# Tuning a minibinder against a bacterial DUF2383 protein

The surface this binder covered was a broad, mostly helical face of a bacterial DUF2383 domain-containing protein. Leucines, isoleucines and phenylalanines made much of it hydrophobic, with charged and polar side chains scattered among them. The binder had 64 residues, arranged mainly as two helices.

Target sequence: MKITSFPLPTQAMRQVGSPKPEPGPRQAETSGAGTPIDKVIRRAVPFETPTYERAAASRDEATVARLMQEAEAVHQKLCDLVTTLIRKQGISLNRLARLAGQGETDRAPRVELEALLGRHGELGVEAVSDRIIAFARALSGGDPSRITELREAIIQGFREAEAMLGYLPDISRHTHDRVMEKLDVWLAET

Starting binder: MRDRDRDEIEEEIAKALADRFLNTMAYLQVLLRILEAASSSSTSSRRRRLYRWISSQFQIIRRR

The predicted pose of the binder on its target:
Amino acid sequence: MKITSFPLPTQAMRQVGSPKPEPGPRQAETSGAGTPIDKVIRRAVPFETPTYERAAASRDEATVARLMQEAEAVHQKLCDLVTTLIRKQGISLNRLARLAGQGETDRAPRVELEALLGRHGELGVEAVSDRIIAFARALSGGDPSRITELREAIIQGFREAEAMLGYLPDISRHTHDRVMEKLDVWLAET
Amino acid sequence: MRDRDRDEIEEEIAKALADRFLNTMAYLQVLLRILEAASSSSTSSRRRRLYRWISSQFQIIRRR
């Protein structure tokens, strides 16, 4: 049981597999005593949650969950389409990745993808940047004091994506720039 | 002169699809970083689910 060097969190995740909330193993945070950091804070502090700030976070979490589900659905739709093109045309994934970087094609499929490839399609610069901003607003509760932190996170996310993919296409550079502009608009609203 | 034009059109379509696929991968990574930056106790399970899902998608790309 190599993953059981710290079993409870992983075990809690396993038990979450049987649809239970898990915030931490049931009572791990209430049984840890003598720890001097955040864990002590979670330990026996009466839960003083209150306030409307908590209620706002609840609504924002529903929005976050919906936005994440939408992101998964859009990505799955595109994966299905790419898989179909590979199967029908014999294009390898390595070749598809090179096409993204060079514009060379061997037997490009002729698929009618106007809704996805259109100027304002759901995978275009405007739609994707809107989703990023909506996600950032939902997670921050709309708090503009968090914009600087969120801007840095977004920049880092694009940088990490470029490192993992080895290449960042122009549409992603445009999406990044559009998000920066929309963050500036959000900041000016306040 | 149409045969070369047709190949260029097909190349544009394939490039547009590849670009949007890669843009979606970048978008998912950006969402993960936003989630980490805005983390609170209530977002940990979403963060773990997103990590696992994104990792699986990147592993598929690396294996090609």
């Amino acid at each position: 049981m190599k993953i059981t060097s710290f079993p409870l969190p992983t075990q809690a995740m396993r038990q979450v597999g049987s649809p239970k909330p898990e915030p931490g193993p049931r009572q791990a945070e209430t049984s840890g005593a003598g720890t001097p950091i955040d864990k002590v804070i979670r330990r026996a502090v009466p839960f003083e949650t209150p306030t409307y700030e908590r209620a706002a976070a609840s609504r924002d979490e529903a929005t976050v969950a919906r936005l994440m589900q939408e992101a998964e659905a859009v990505h799955q739709k595109l994966c299905d389409l790419v898989t179909t093109l590979i199967r029908k045309q014999g294009i390898s994934l390595n070749r598809l990745a090179r096409l993204a970087g060079q514009g060379e094609t061997d037997r490009a499929p002729r698929v009618e993808l106007e809704a996805l490839l259109g100027r304002h399609g759901e995978l275009g610069v405007e739609a994707v940047s809107d989703r990023i901003i909506a996600f950032a607003r939902a997670l921050s509760g709309g708090d503009p004091s968090r914009i600087t932190e969120l801007r840095e996170a977004i920049i880092q996310g694009f940088r990490e994506a470029e490192a993992m993919l080895g290449y960042l296409p122009d549409i992603s550079r445009h999406t990044h720039d559009r998000v920066m502009e929309k963050l500036d608009v959000w900041l000016a609203e306040t | 002169m149409r045969d070369r034009d047709r190949d260029e059109i097909e190349e544009e379509i394939a490039k547009a699809l590849a670009d949007r696929f890669l843009n979606t991968m970048a978008y998912l990574q950006v969402l993960l970083r936003i989630l980490e930056a805005a983390s609170s106790s209530s977002t940990s399970s979403r963060r773990r689910r997103l990590y696992r899902w994104i990792s699986s998608q990147f592993q598929i790309i690396r294996r090609r």

All structures and outcomes here are model predictions, and experiments might show something different. Each step made two mutations in the parent sequence, meaning the best binder so far, and was compared with that parent.

## Step 1: F21H + I61L

The binder's Phe21 lay against the target's His75, Leu78 and Cys79, and its Ile61 against the target's Leu165. With F21H + I61L, the modelled complex seemed about as tightly bound, and the parent sequence stayed.

The binder repositioned, His21 met the target's Val82, and Leu61 found no lasting partner. The contacts did not explain why these losses cost so little.

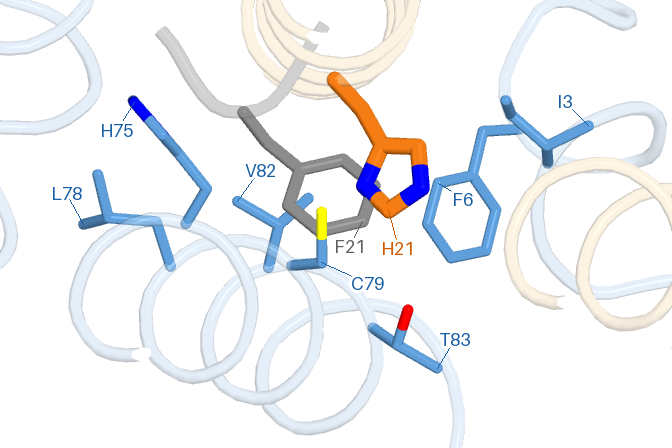
F21H near the target's His75, Leu78, Cys79 and Val82, with the old side chain gray, the new one orange and target residues blue. Throughout, dashed lines are the polar contacts of just the one model drawn; a bond that most other predictions lack is treated as absent in the text.

## Step 2: A18P + L31I

Ala18 had no stable contact, while Leu31 touched the target's Phe135. It seemed that A18P + L31I left predicted affinity far lower, so the pair was dropped.

Ile31 reached the target's Ile132 and Phe135, but the binder moved and its Ile34 lost Phe135. Pro18 gained no partner. Proline lacks a backbone NH and may have distorted the first helix, though its effect was not isolated.

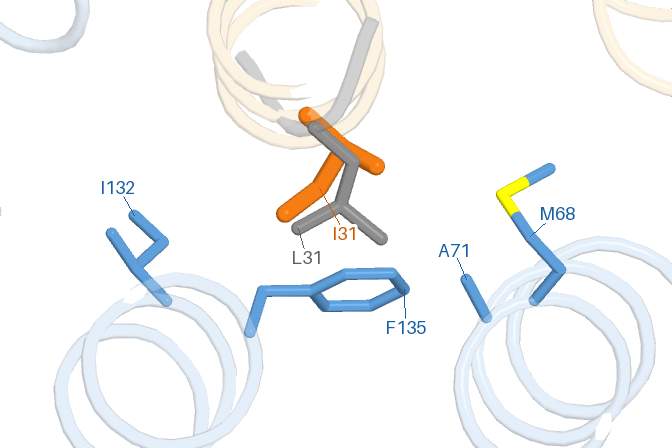
L31I beside the target's Ile132 and Phe135.

## Step 3: E10K + S42D

Glu10 had no regular partner, and Ser42, in the binder's loop, hydrogen-bonded to the target's Glu61. Bottom line on E10K + S42D: predicted binding was essentially unaffected, and neither was kept.

In a shifted arrangement, Lys10 hydrogen-bonded to the target's Asn94 and touched Ala97, while Asp42 sat near the like charge of Glu61. The new bond and the repulsion may have offset each other.

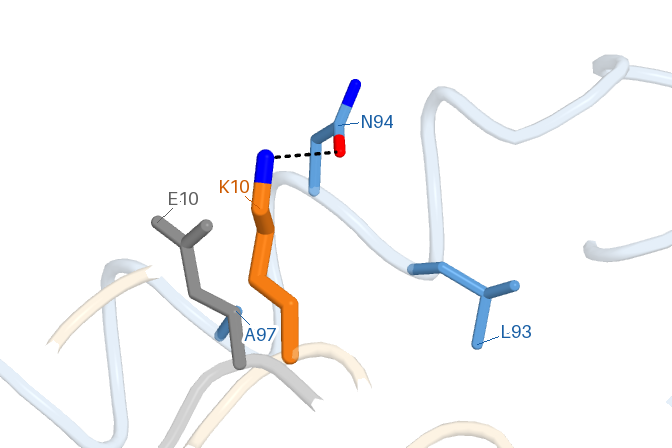
E10K near the target's Leu93, Asn94 and Ala97, with the old binder laid onto the new pose.

## Step 4: A18E + F58Y

Ala18 lacked a consistent contact, and Phe58, on the second helix, rested on the target's Met164 and Leu165. When the binder took on A18E + F58Y, the predicted result was an improvement in binding. This became the parent sequence.

Glu18 only grazed the target's Tyr167, and Tyr58 kept the same hydrophobic partners as phenylalanine. The contacts offered no clear reason for the gain, and neither mutation could be credited alone.

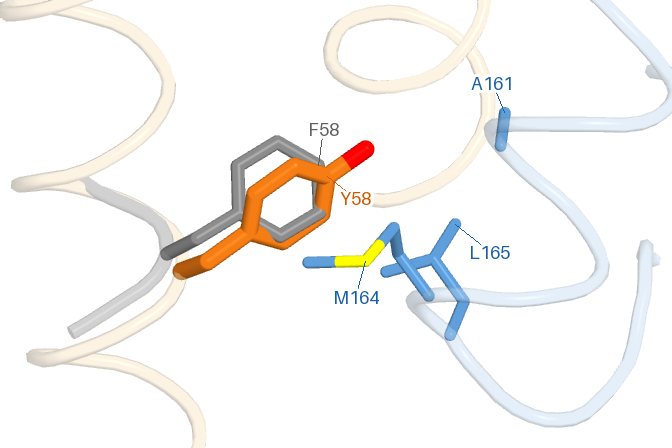
F58Y beside the target's Ala161, Met164 and Leu165.

## Step 5: M25Y + R64L

Met25 touched the target's His75, while Arg64, the binder's last residue, had no lasting contact. With M25Y + R64L, the modelled complex seemed more tightly bound, and both mutations joined the parent sequence.

Tyr25 lay across the target's Ala161, Met164 and Leu165, and Leu64 reached its Leu93. As the binder resettled, its Leu17 also met Leu93. The pair probably helped by covering more of these two hydrophobic patches.

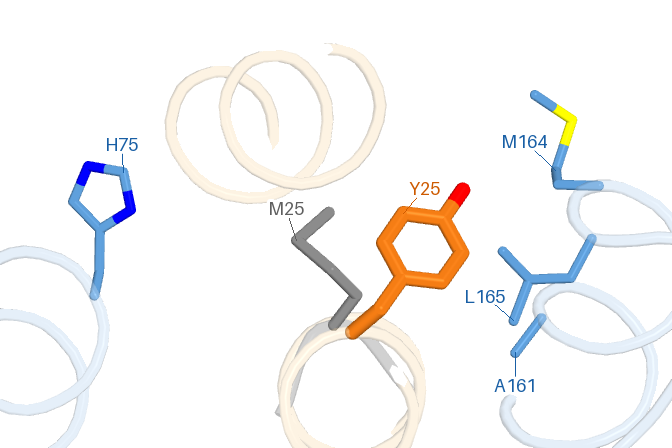
M25Y with the target's His75, Ala161, Met164 and Leu165.

## Step 6: A16I + Y27Q

Ala16 brushed the target's Leu117. Tyr27 sat among the target's Ala71, Val128, Arg131 and Ile132, hydrogen-bonding to the arginine. It seemed that A16I + Y27Q left predicted affinity much lower, and the parent sequence stood.

Ile16 still only skimmed Leu117. Gln27 kept a bond to Arg131 but lost Ala71, and the binder shifted. A slim, polar amide may have filled this site poorly, although A16I could have contributed.

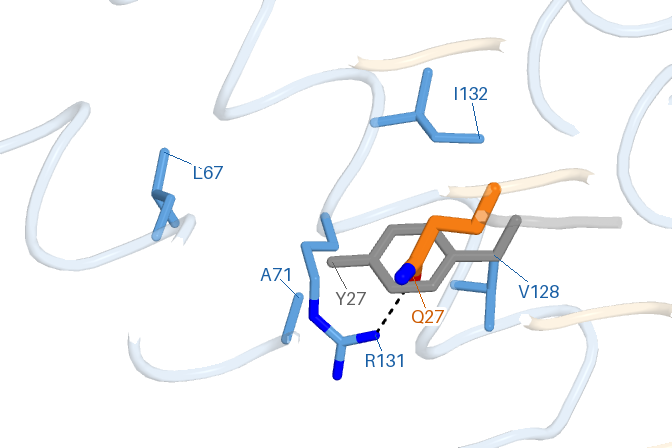
Y27Q among the target's Ala71, Val128, Arg131 and Ile132.

## Step 7: A26R + Y27F

Ala26 faced the target's Phe158, next to Tyr27 with its bond to the target's Arg131. Bottom line on A26R + Y27F: far poorer predicted binding, so both were discarded.

Phe27 kept the tyrosine's neighbours but, lacking a hydroxyl, lost the bond. Arg26 stretched past Phe158 to the target's Ala161, Leu168 and the backbone of Ser172, and the binder moved. The missing bond, or a bulky charge forced into a hydrophobic spot, could have been responsible.

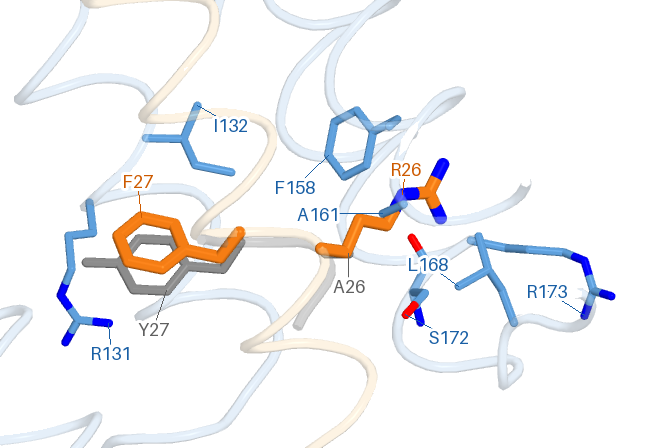
A26R + Y27F near the target's Arg131, Ile132, Phe158, Leu168 and Ser172.

## Step 8: V30N + R33Y

Val30 nestled among the target's Ile132, Ile154, Gly157 and Phe158, and Arg33 formed a salt bridge with its Glu160. When the binder took on V30N + R33Y, the predicted result was no real change in binding. The parent sequence remained.

Despite some repositioning, Asn30 kept the valine's neighbours. Tyr33 hydrogen-bonded to Glu160 and lay along the target's Ala153, Gln156 and Gly157, perhaps making up for the salt bridge.

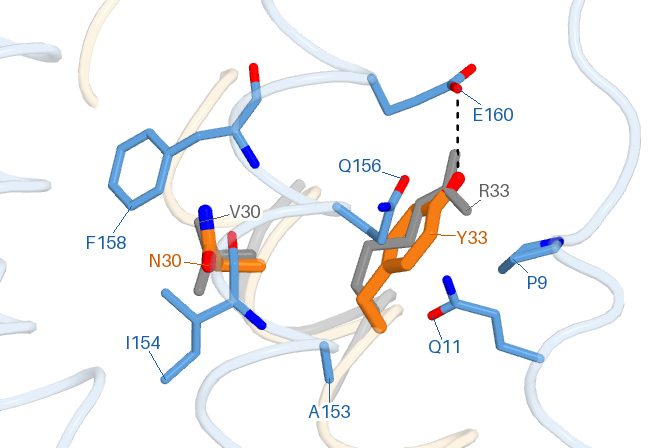
V30N + R33Y near the target's Ala153, Ile154, Gln156, Phe158 and Glu160.

## Step 9: E10K + L17M

Glu10 now touched the target's Ala97 and Arg98, and Leu17 its Leu93, Leu96 and Leu117. With E10K + L17M, the modelled complex seemed just as tightly bound, and neither was adopted.

Lys10 kept the same partners, suggesting that charge mattered little there. Met17 added the target's Leu81, and its flexible hydrophobic chain apparently stood in well for leucine.

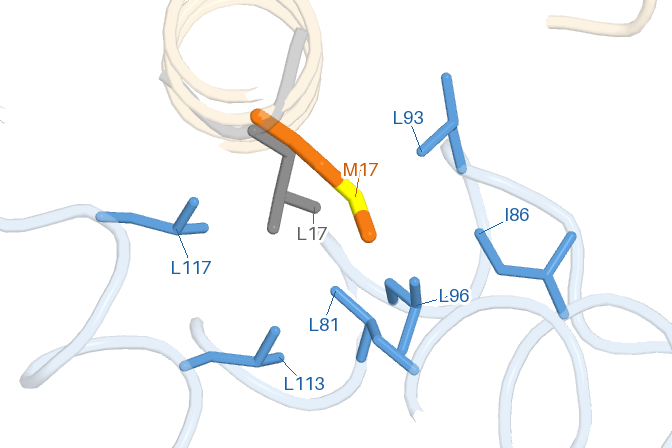
L17M among the target's Leu81, Leu93, Leu96 and Leu117.

## Step 10: R20M + W53M

Arg20 hydrogen-bonded to the backbone of the target's Leu117 and Gly118 and touched Leu123 and Ile171. Trp53 spanned the target's Met68, Ala71, Glu72 and His75. It seemed that R20M + W53M left predicted affinity about where it was, so the parent sequence held.

Met20 gave up the bonds but lay among the target's Leu78, Leu113, Leu117 and Leu123, which may have compensated. Met53 retained Glu72 and His75.

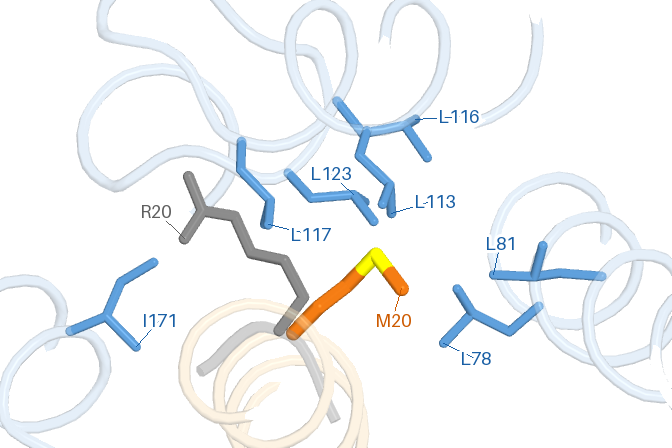
R20M among the target's Leu78, Leu113, Leu117 and Leu123.

## Step 11: R20M + W53G

Again the mutations replaced Arg20, bonded to the target's backbone, and Trp53, spread from the target's Met68 to His75. Bottom line on R20M + W53G: much poorer predicted binding, and the pair was rejected.

Gly53 made no stable contact, the binder shifted, and Met20 touched only the target's Leu116 and Leu117. Because step 10 shared R20M, the difference traced to position 53. Glycine probably both vacated the site and weakened the second helix.

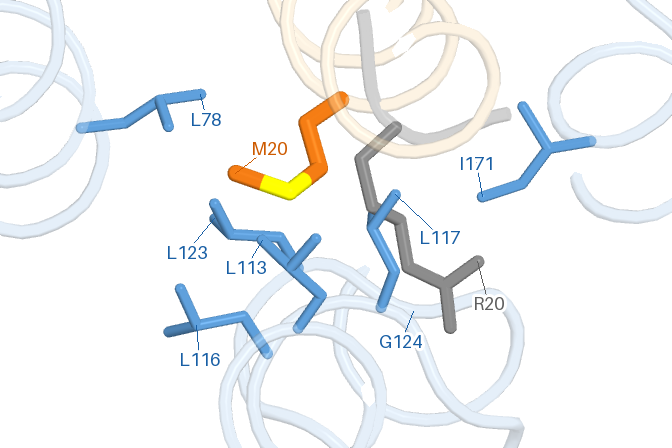
R20M near the target's Leu116, Leu117 and Leu123.

## Step 12: D19E + I61M

Asp19 rested on the target's Ile171, and Ile61 on its Leu165. When the binder took on D19E + I61M, the computed result was virtually unchanged binding, and neither mutation was carried forward.

The binder moved, with Glu19 just brushing Ile171 and Met61 still on Leu165. Both swaps preserved the side chain's character, which likely explained the tolerance.

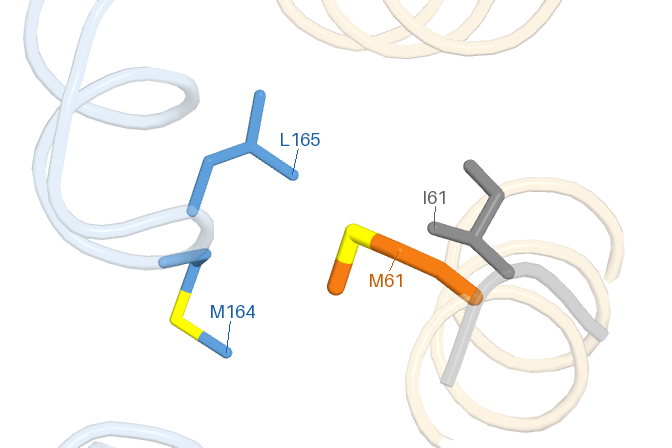
I61M beside the target's Met164 and Leu165, with the old binder laid onto the new pose.

## Step 13: L17M + A37S

Leu17 sat among the target's Leu93, Leu96 and Leu117, and Ala37's backbone hydrogen-bonded to the target's Arg146. With L17M + A37S, the modelled complex seemed equally tightly bound, leaving the parent sequence in place.

Met17 kept those leucines. Ser37 only grazed the target's Arg146, Leu150 and Ala153, suggesting that the backbone bond was dispensable.

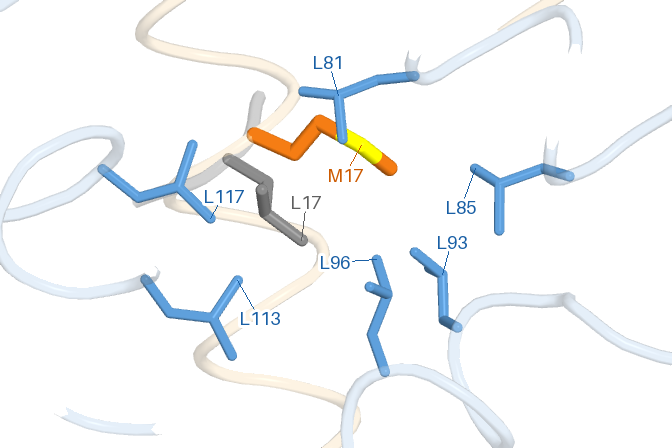
L17M with the target's Leu93, Leu96 and Leu117.

## Step 14: E18R + L50F

Glu18 skimmed the target's Tyr167, and Leu50 touched its Met68. It seemed that E18R + L50F left predicted affinity roughly level, so neither was retained.

Arg18 made only glancing contacts, arguing against a specific need for negative charge there. Phe50 extended to the target's Phe135, but the binder's Leu35 lost that partner, perhaps making an even trade.

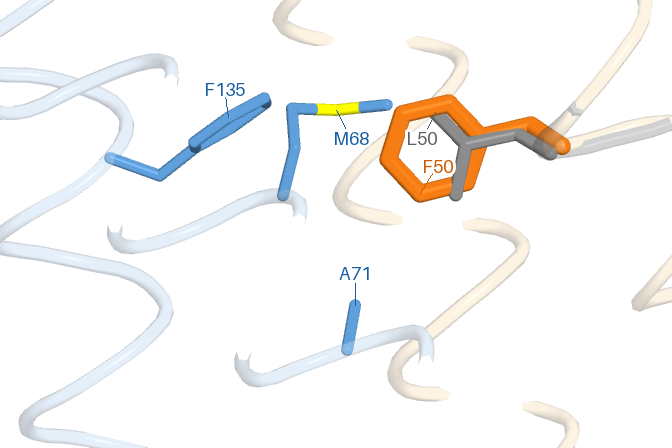
L50F near the target's Met68 and Phe135, with the old binder laid onto the new pose.

## Step 15: R20E + I60W

Arg20 bonded to the backbone of the target's Leu117 and Gly118, while Ile60 touched the target's Cys79 and Val82. Bottom line on R20E + I60W: poorer predicted binding, and the parent sequence was kept.

Trp60 had the same partners as isoleucine. Glu20 stayed beside the target's Leu117 and Leu123 without the bonds. A carboxylate can neither donate to backbone carbonyls like arginine nor suit leucines like methionine, which may explain the loss, though the bulky tryptophan could share the blame.

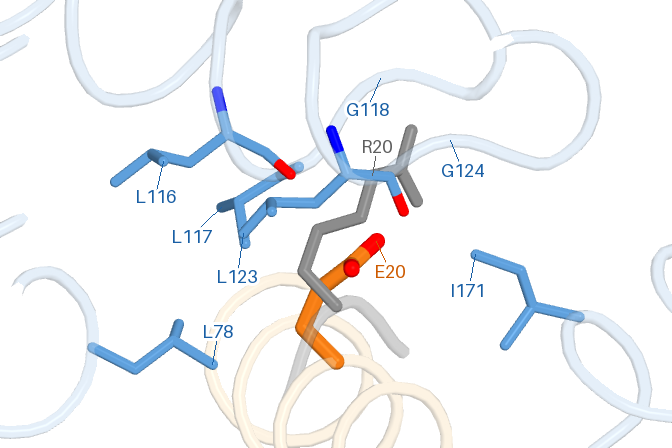
R20E near the target's Leu117, Gly118 and Leu123.

## What this target wants from a binder

The best design came from step 5 and carried A18E + M25Y + F58Y + R64L. It was predicted to bind far better than the start, with a confidently modelled interface.

Final binder: MRDRDRDEIEEEIAKALEDRFLNTYAYLQVLLRILEAASSSSTSSRRRRLYRWISSQYQIIRRL

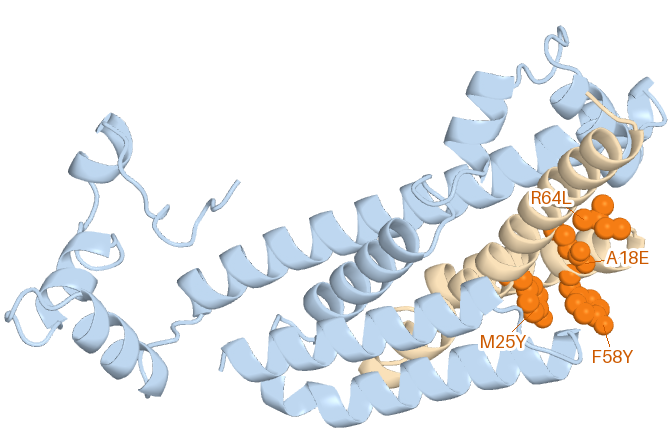
The final complex, with the target pale blue, the binder pale orange and side chains that differ from the start as orange spheres.

The predictions favored broad hydrophobic coverage, led by the first helix. The binder's Tyr25 and Tyr58 covered the target's patch around Met164, Leu17 and Leu64 met its Leu93, and Leu31, Ile34 and Leu35 gathered around its Phe135. Tyrosine looked worth keeping at binder position 27, offering both a ring and a bond to the target's Arg131, although it was never mutated alone.

Elsewhere in the binder, the predictions allowed leucine or methionine at 17, arginine or methionine at 20, and a substantial side chain such as tryptophan or methionine at 53. Arginine or tyrosine at 33 could engage the target's Glu160, and positions 10 and 18 accepted either charge.

The predictions argued most directly against glycine at 53. Proline at 18, arginine at 26, replacements for Tyr27 and glutamate at 20 also looked best avoided, with the caveat that each was tested only alongside another mutation.